# Reading a minibinder's interface with a helix-turn-helix regulator

A phenylalanine in a loop of the target, a helix-turn-helix transcriptional regulator from Lactobacillaceae, lies among the hydrophobic side chains of a 75-residue minibinder. Every structure here is predicted, and every verdict on binding is computed from those structures rather than measured.

Target sequence: MDRRPAYSGLKGWMVANKVSQGKVAKILGTTANVVNKKLNGTGSDFRLSEARELHNELGTPMAYFFEISVPLKEQKEKVGE

Starting binder: SANLTPAEAAEAHLIVMGIIEIFRRQVPKARGKEKDLIRAKMARVKEDIDKLGPSKEFQELKQQVEDLEKELAAN

A model of the two together, with the target as the first chain:
């Protein structure tokens, strides 16, 4: 089983920018199911060519494809949020 | 030899420079499993740089990734 972390930041960016997984799939010439697996770390990773294409077509910051999650223990729970 | 137009090569170069900057920020902070994940991403980026062409400019970028791989291993 592939244990890559999910692309949580990228998924958040997609929601904020109204970018569906179907739209990503169309740009990359693949299916929404393949994109879903890339995003969740359960399938193949994004290649540089795919990340560049999304960056160029959608304005997606490249950092979302290469950032590694920081352990949550370094973030404090918000008090009185 | 140059298979990309000058404009395409310049764009690709800027994008790869940005990715290298991301790695420069991550490598000193990486630990445990994070090192393995970053190493895998770097290996794929090197393969993808090779696909851009054999130019001196792209080989210099590949060398910077290789230098970061050494830094990561030493971390």
């Amino acid at each position: 089983m592939d244990r890559r972390p999910a692309y949580s930041g990228l998924k958040g960016w997609m929601v904020a920018n109204k970018v569906s997984q179907g739209k990503v799939a169309k740009i990359l010439g693949t299916t929404a199911n393949v994109v879903n697996k890339k995003l969740n770390g359960t399938g193949s990773d994004f290649r540089l060519s795919e990340a560049r294409e999304l960056h160029n077509e959608l304005g997606t910051p490249m950092a979302y494809f290469f950032e590694i999650s920081v352990p949550l223990k370094e973030q404090k729970e918000k008090v009185g949020e | 030899s140059a298979n990309l137009t000058p404009a395409e090569a310049a764009e690709a170069h800027l994008i790869v420079m940005g990715i290298i900057e991301i790695f420069r920020r991550q490598v000193p902070k990486a630990r445990g499993k994070e090192k393995d994940l970053i190493r895998a991403k770097m290996a794929r980026v090197k393969e993808d740089i090779d696909k851009l062409g054999p130019s001196k400019e792209f080989q210099e970028l590949k060398q910077q990734v290789e230098d970061l791989e050494k830094e990561l291993a030493a971390n």

That phenylalanine is target F66. The binder's first helix runs past it and target R52, M62 and I68, while the second reaches target D45, R47 and L48. Each candidate carries one or more replacements and is compared with the incumbent, the best design so far.

## The loop around target F66

Could Q26V give the binder a tighter predicted hold on the target?

Result: No, a far looser one. Binder Q26, in the first helix, hydrogen-bonds to the backbone of target F66 and rests against I68. Valine's side chain cannot make that bond, which may be why the candidate has no reliable placement.

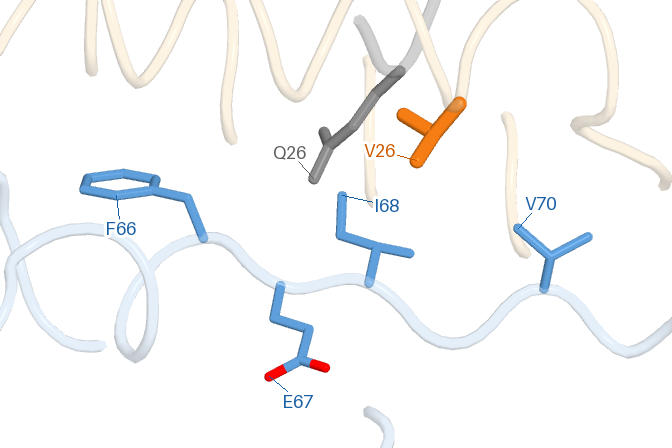
Q26V beside target F66, E67, I68 and V70, with the old side chain gray, the new one orange and target residues blue. These views use one predicted model apiece and draw its polar contacts as dashes; the discussion ignores those that don't recur across predictions.

Does Q26L leave predicted binding unchanged?

Result: No, it goes down sharply. Leucine is closer to glutamine in size, yet the binder's position again becomes uncertain. Hydrophobic bulk seems a poor substitute for a hydrogen bond to the target's backbone.

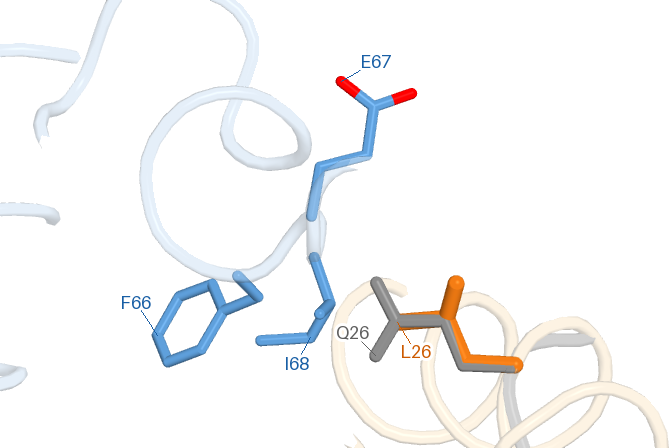
Q26L laid onto the incumbent's pose, near target F66, E67 and I68.

## The patch around target R47 and R52

Which tag fits the predicted binding of the candidate with E11L, R44L and D48V: better, worse or tie?

Result: Worse, by a wide margin. In the incumbent, binder E11, R44 and D48 form salt bridges with target R52, D45 and R47, respectively. The candidate lacks these charges and finds no dependable docking arrangement, though no single replacement can be blamed.

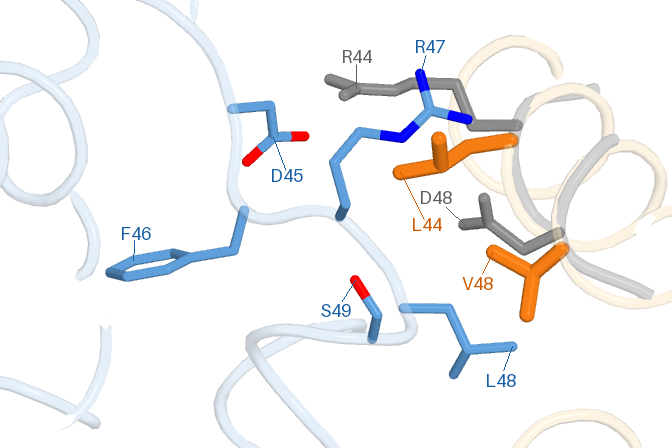
D48V and R44L laid onto the incumbent's pose, near target D45, R47 and L48.

## The surface from target M62 to V70

Might E34M make this design a weaker binder in the prediction?

Result: Not weaker; far stronger, in fact, and this candidate becomes the incumbent. Binder E34, in the second helix, lies against target I68, while methionine reaches both I68 and V70. Binder Q26 also gains contact with target E67 and a hydrogen bond to the I68 backbone. Either added packing or removal of a charge beside hydrophobic residues could account for the gain.

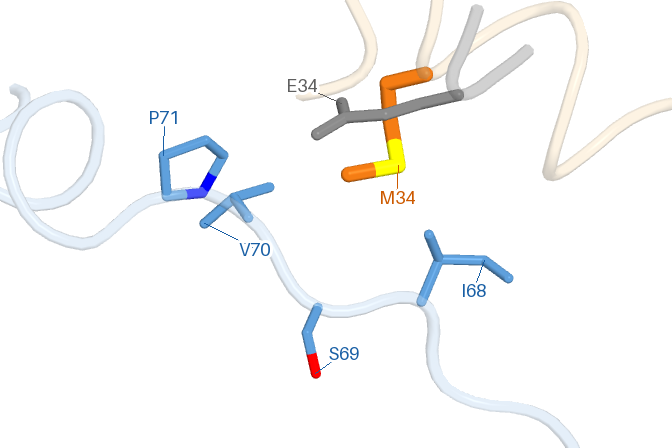
E34M beside target I68, S69, V70 and P71.

How would modelled binding shift if the binder took on I19L, F23Q and K33R?

Result: It would likely weaken greatly. Binder L19 adds target M62 to its F66 contact, Q23 trades a faint touch on F66 for a hydrogen bond to its backbone, and R33 finds the backbone of target R3. Binder I15, however, loses target H55. These contacts do not readily explain so large a drop.

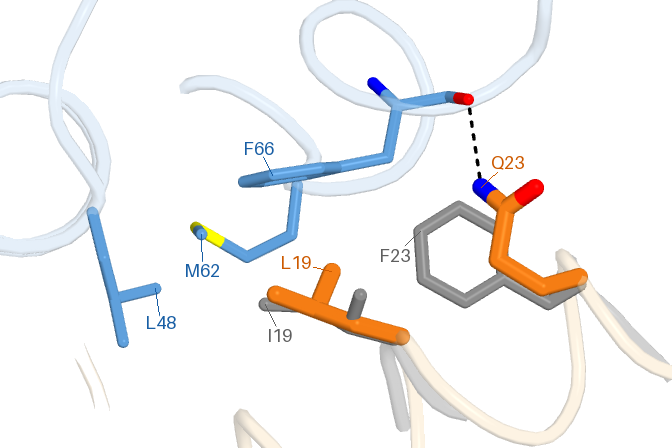
I19L and F23Q beside target L48, M62 and F66.

Could E11A, A12I and I19L together tighten the predicted hold?

Result: No, the hold is much looser. Alanine removes binder E11's links to target R52 and N56, isoleucine adds bulk where A12 only grazes R52, and leucine reshapes a contact with target F66. No trustworthy arrangement emerges, and the effects cannot be separated.

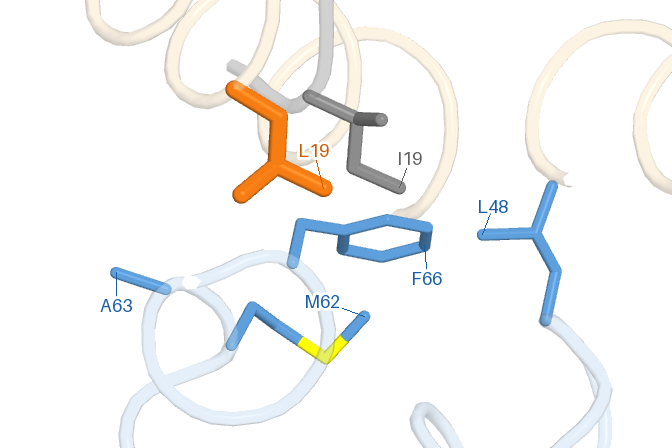
I19L beside target L48, M62, A63 and F66.

Does Q26N leave computed binding unchanged?

Result: No, it falls steeply. Binder Q26 now rests on target E67 and I68 and hydrogen-bonds to the I68 backbone. Asparagine keeps the amide on a shorter stalk, and the candidate has no settled placement. Taken with valine and leucine, this suggests that the position needs both glutamine's polar tip and its reach.

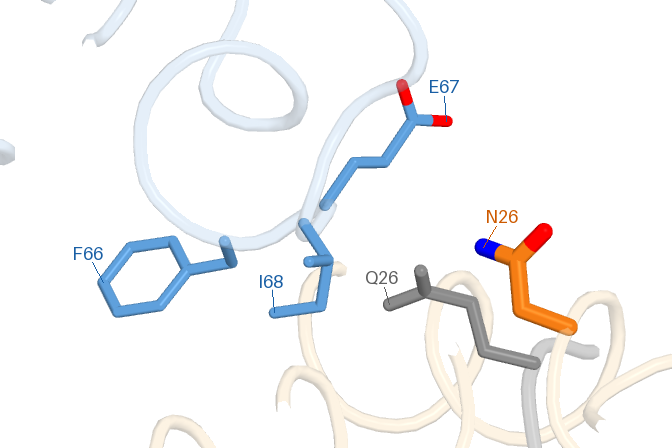
Q26N beside target F66, E67 and I68.

Is the M34S candidate predicted to be better, worse or a tie?

Result: A tie, so M34 stays. Serine gives up methionine's packing against target I68 and only brushes V70, at little apparent cost. The earlier gain at this position therefore probably owes more to losing glutamate than to adding methionine.

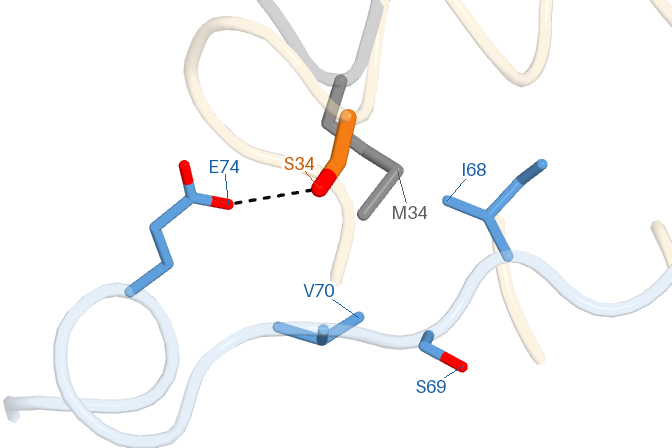
M34S beside target I68, S69, V70 and E74.

## The helix at target L48

Can you tell whether D48Y makes this a weaker binder in the prediction?

Result: Yes, a much weaker one. Binder D48, in the second helix, touches target L48 and hydrogen-bonds to its backbone. Tyrosine keeps the touch and bonds to target R52 instead, while binder E11, I15 and I22 lose links to target N56, H55 and E67, respectively. The large ring may be nudging the first helix out of place.

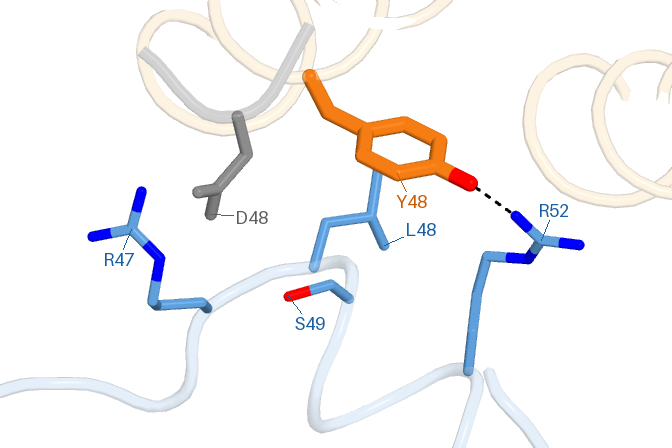
D48Y beside target R47, L48, S49 and R52.

## The face of the binder's first helix

How would computed binding shift with G18E?

Result: It would probably strengthen, and G18E joins the incumbent. Binder G18 has no lasting contact, whereas glutamate lies against target M62, which binder I19 and I22 now also reach. The benefit plausibly comes from the side chain's carbon stalk and a steadier helix than glycine allows, since no salt bridge appears.

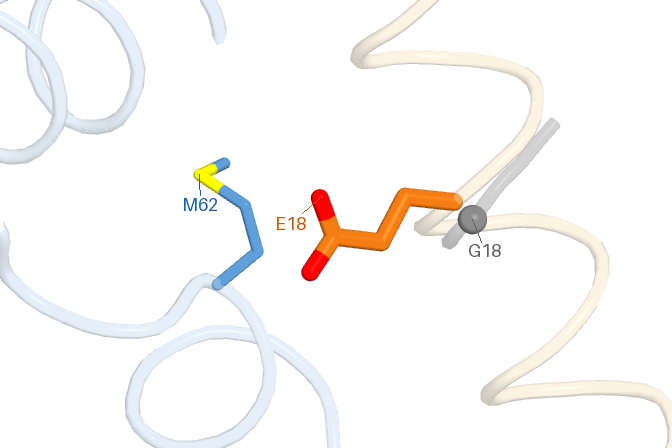
G18E beside target M62.

Could V16F, I22T and R44Y give a tighter modelled hold?

Result: No, a far looser hold. Binder F16 settles against target L48 and Y44 against R47, but T22 loses isoleucine's contacts with target M62 and E67. Binder E11 also loses its bond to target N56, and K41 its contact with I68. A smaller, polar residue at position 22 is one possible cause among several.

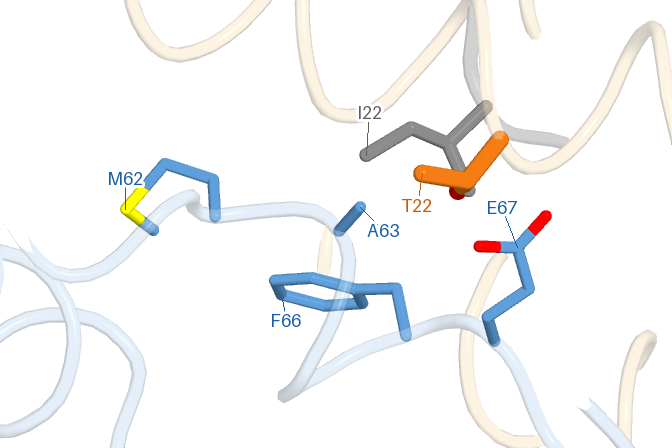
I22T beside target M62, A63, F66 and E67.

Does combining A12G, I19V and F23A leave predicted binding unchanged?

Result: No, it drops a long way. Binder position 12 loses its slight touch on target R52, position 19 keeps F66 but loses M62, and position 23 lets go of F66. Thinner hydrophobic cover is a likely cause, though this candidate cannot show which replacement matters most.

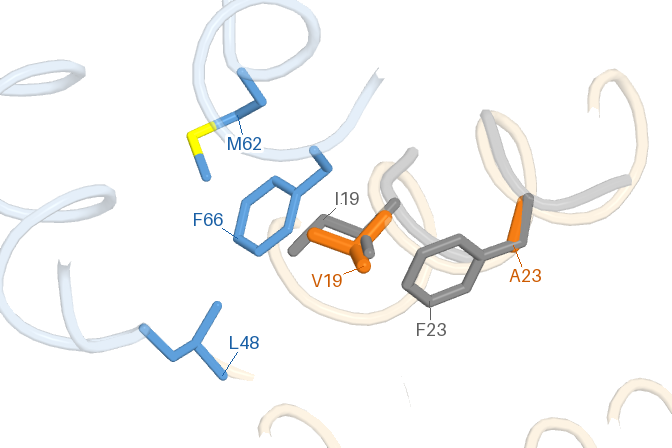
I19V and F23A beside target L48, M62 and F66.

Which tag suits the prediction for I19V alone: better, worse or tie?

Result: Tie, and the incumbent keeps I19. Valine still reaches target M62 and F66, while binder R44 and E47 pick up contacts with target R47. The smaller branched side chain seems sufficient, which shifts suspicion for the preceding loss toward A12G, F23A or the combination.

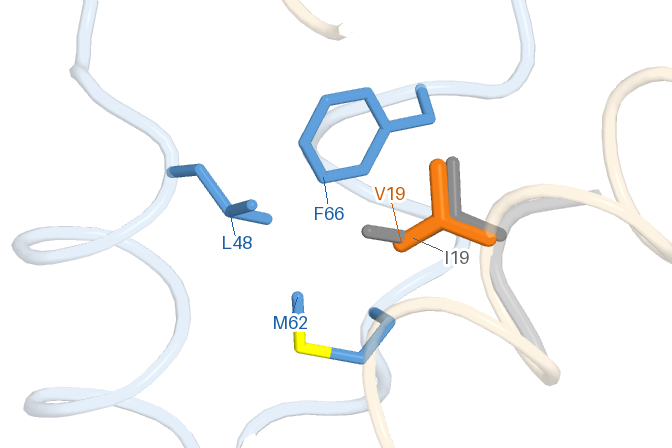
I19V beside target L48, M62 and F66.

Would you expect E11S to make this a weaker binder?

Result: Not weaker, just about equivalent in the prediction, and E11 stays. Serine gives up the salt bridge with target R52 and the hydrogen bond to N56, which it now only skims. Those links may add little because water competes well for such polar groups.

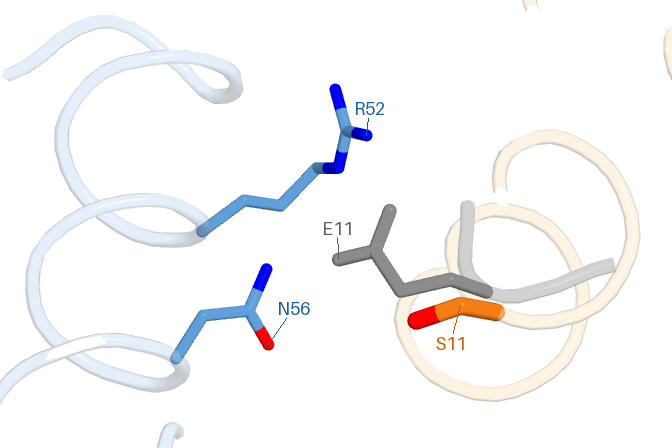
E11S beside target R52 and N56.

How would predicted binding shift if the binder took on I22V?

Result: It would likely weaken. Binder I22 spans target M62, A63, F66 and E67, and valine keeps all but M62. The same trimming that position 19 tolerates appears to leave this side chain too short.

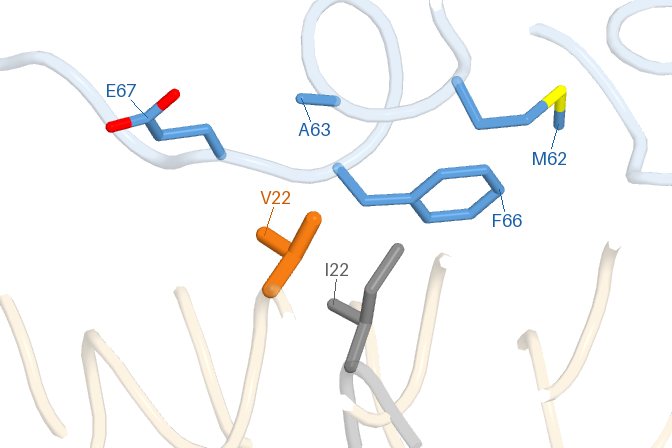
I22V beside target M62, A63, F66 and E67.

Could F23S tighten the computed hold on the target?

Result: No, it loosens the hold greatly. Binder F23 rests against target F66, whereas serine makes no lasting contact. A new touch between binder R44 and target R47 does not compensate. This fits the losses in candidates containing F23Q or F23A and suggests that the large hydrophobic ring matters.

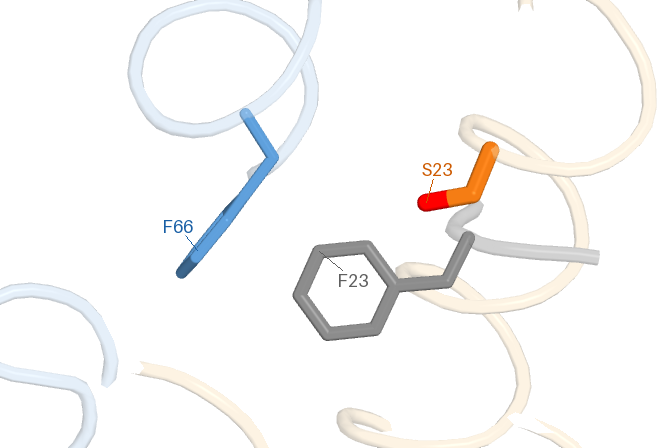
F23S beside target F66.

## The binder's second helix and its neighbours

Do I19V, R44M and L61A together leave predicted binding unchanged?

Result: No, it goes up, and all three enter the incumbent. Binder R44 holds a positive charge close to target R47; methionine removes it and nestles against R47, L48 and F66. Binder V19 keeps the same partners, and position 61, in the third helix, has no steady target contact. Binder E47 gains a salt bridge with target R47 and D48 a bond to the target's S49 backbone, while E11 loses its bridge to R52. R44M is a plausible source of the gain, but is not tested alone.

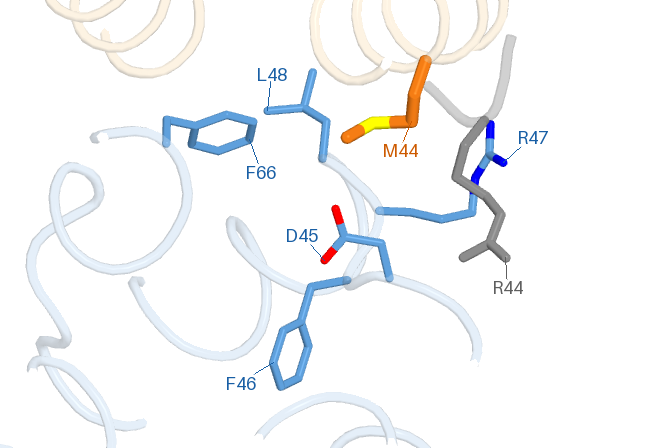
R44M beside target D45, R47, L48 and F66.

Is the candidate with E18F, K33E and D48V predicted to be better, worse or a tie?

Result: Worse, by far. E18F puts a bulky ring by target M62, K33E reverses a charge paired with target E74, and D48V removes the group that engages target R47 and the L48 and S49 backbone. The candidate cannot be placed reliably, and any of these could contribute.

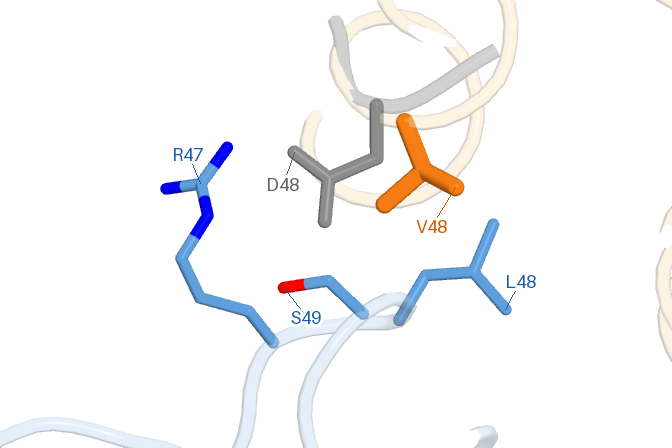
D48V laid onto the incumbent's pose, near target R47, L48 and S49.

## The whole interface

The best design overall carries G18E, I19V, E34M, R44M and L61A. Its interface is modelled with confidence, and its predicted binding is far better than the starting binder's.

Final binder: SANLTPAEAAEAHLIVMEVIEIFRRQVPKARGKMKDLIRAKMAMVKEDIDKLGPSKEFQEAKQQVEDLEKELAAN

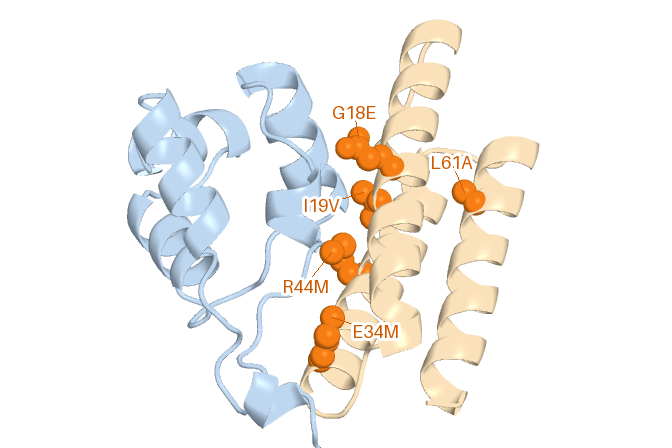
The final complex, with the target pale blue, the binder pale orange and side chains that differ from the start as orange spheres.

The predictions favor a binder whose first helix covers target M62 and F66: phenylalanine at 23, isoleucine at 22, isoleucine or valine at 19, and glutamate rather than glycine at 18. Beside this patch, they favor polar groups that reach the target's backbone, namely glutamine at 26 and aspartate at 48. Binder I15 and K41 also sit in the interface, but neither is varied.

At binder position 34, uncharged methionine or serine is preferred to glutamate, and position 11 tolerates serine. Methionine at 44 appears to suit the surface by target R47, although that evidence comes from a combination. The predictions argue against shrinking binder positions 22 or 23, shortening or removing the amide side chain at 26, and exchanging the aspartate at 48 for a bulky ring.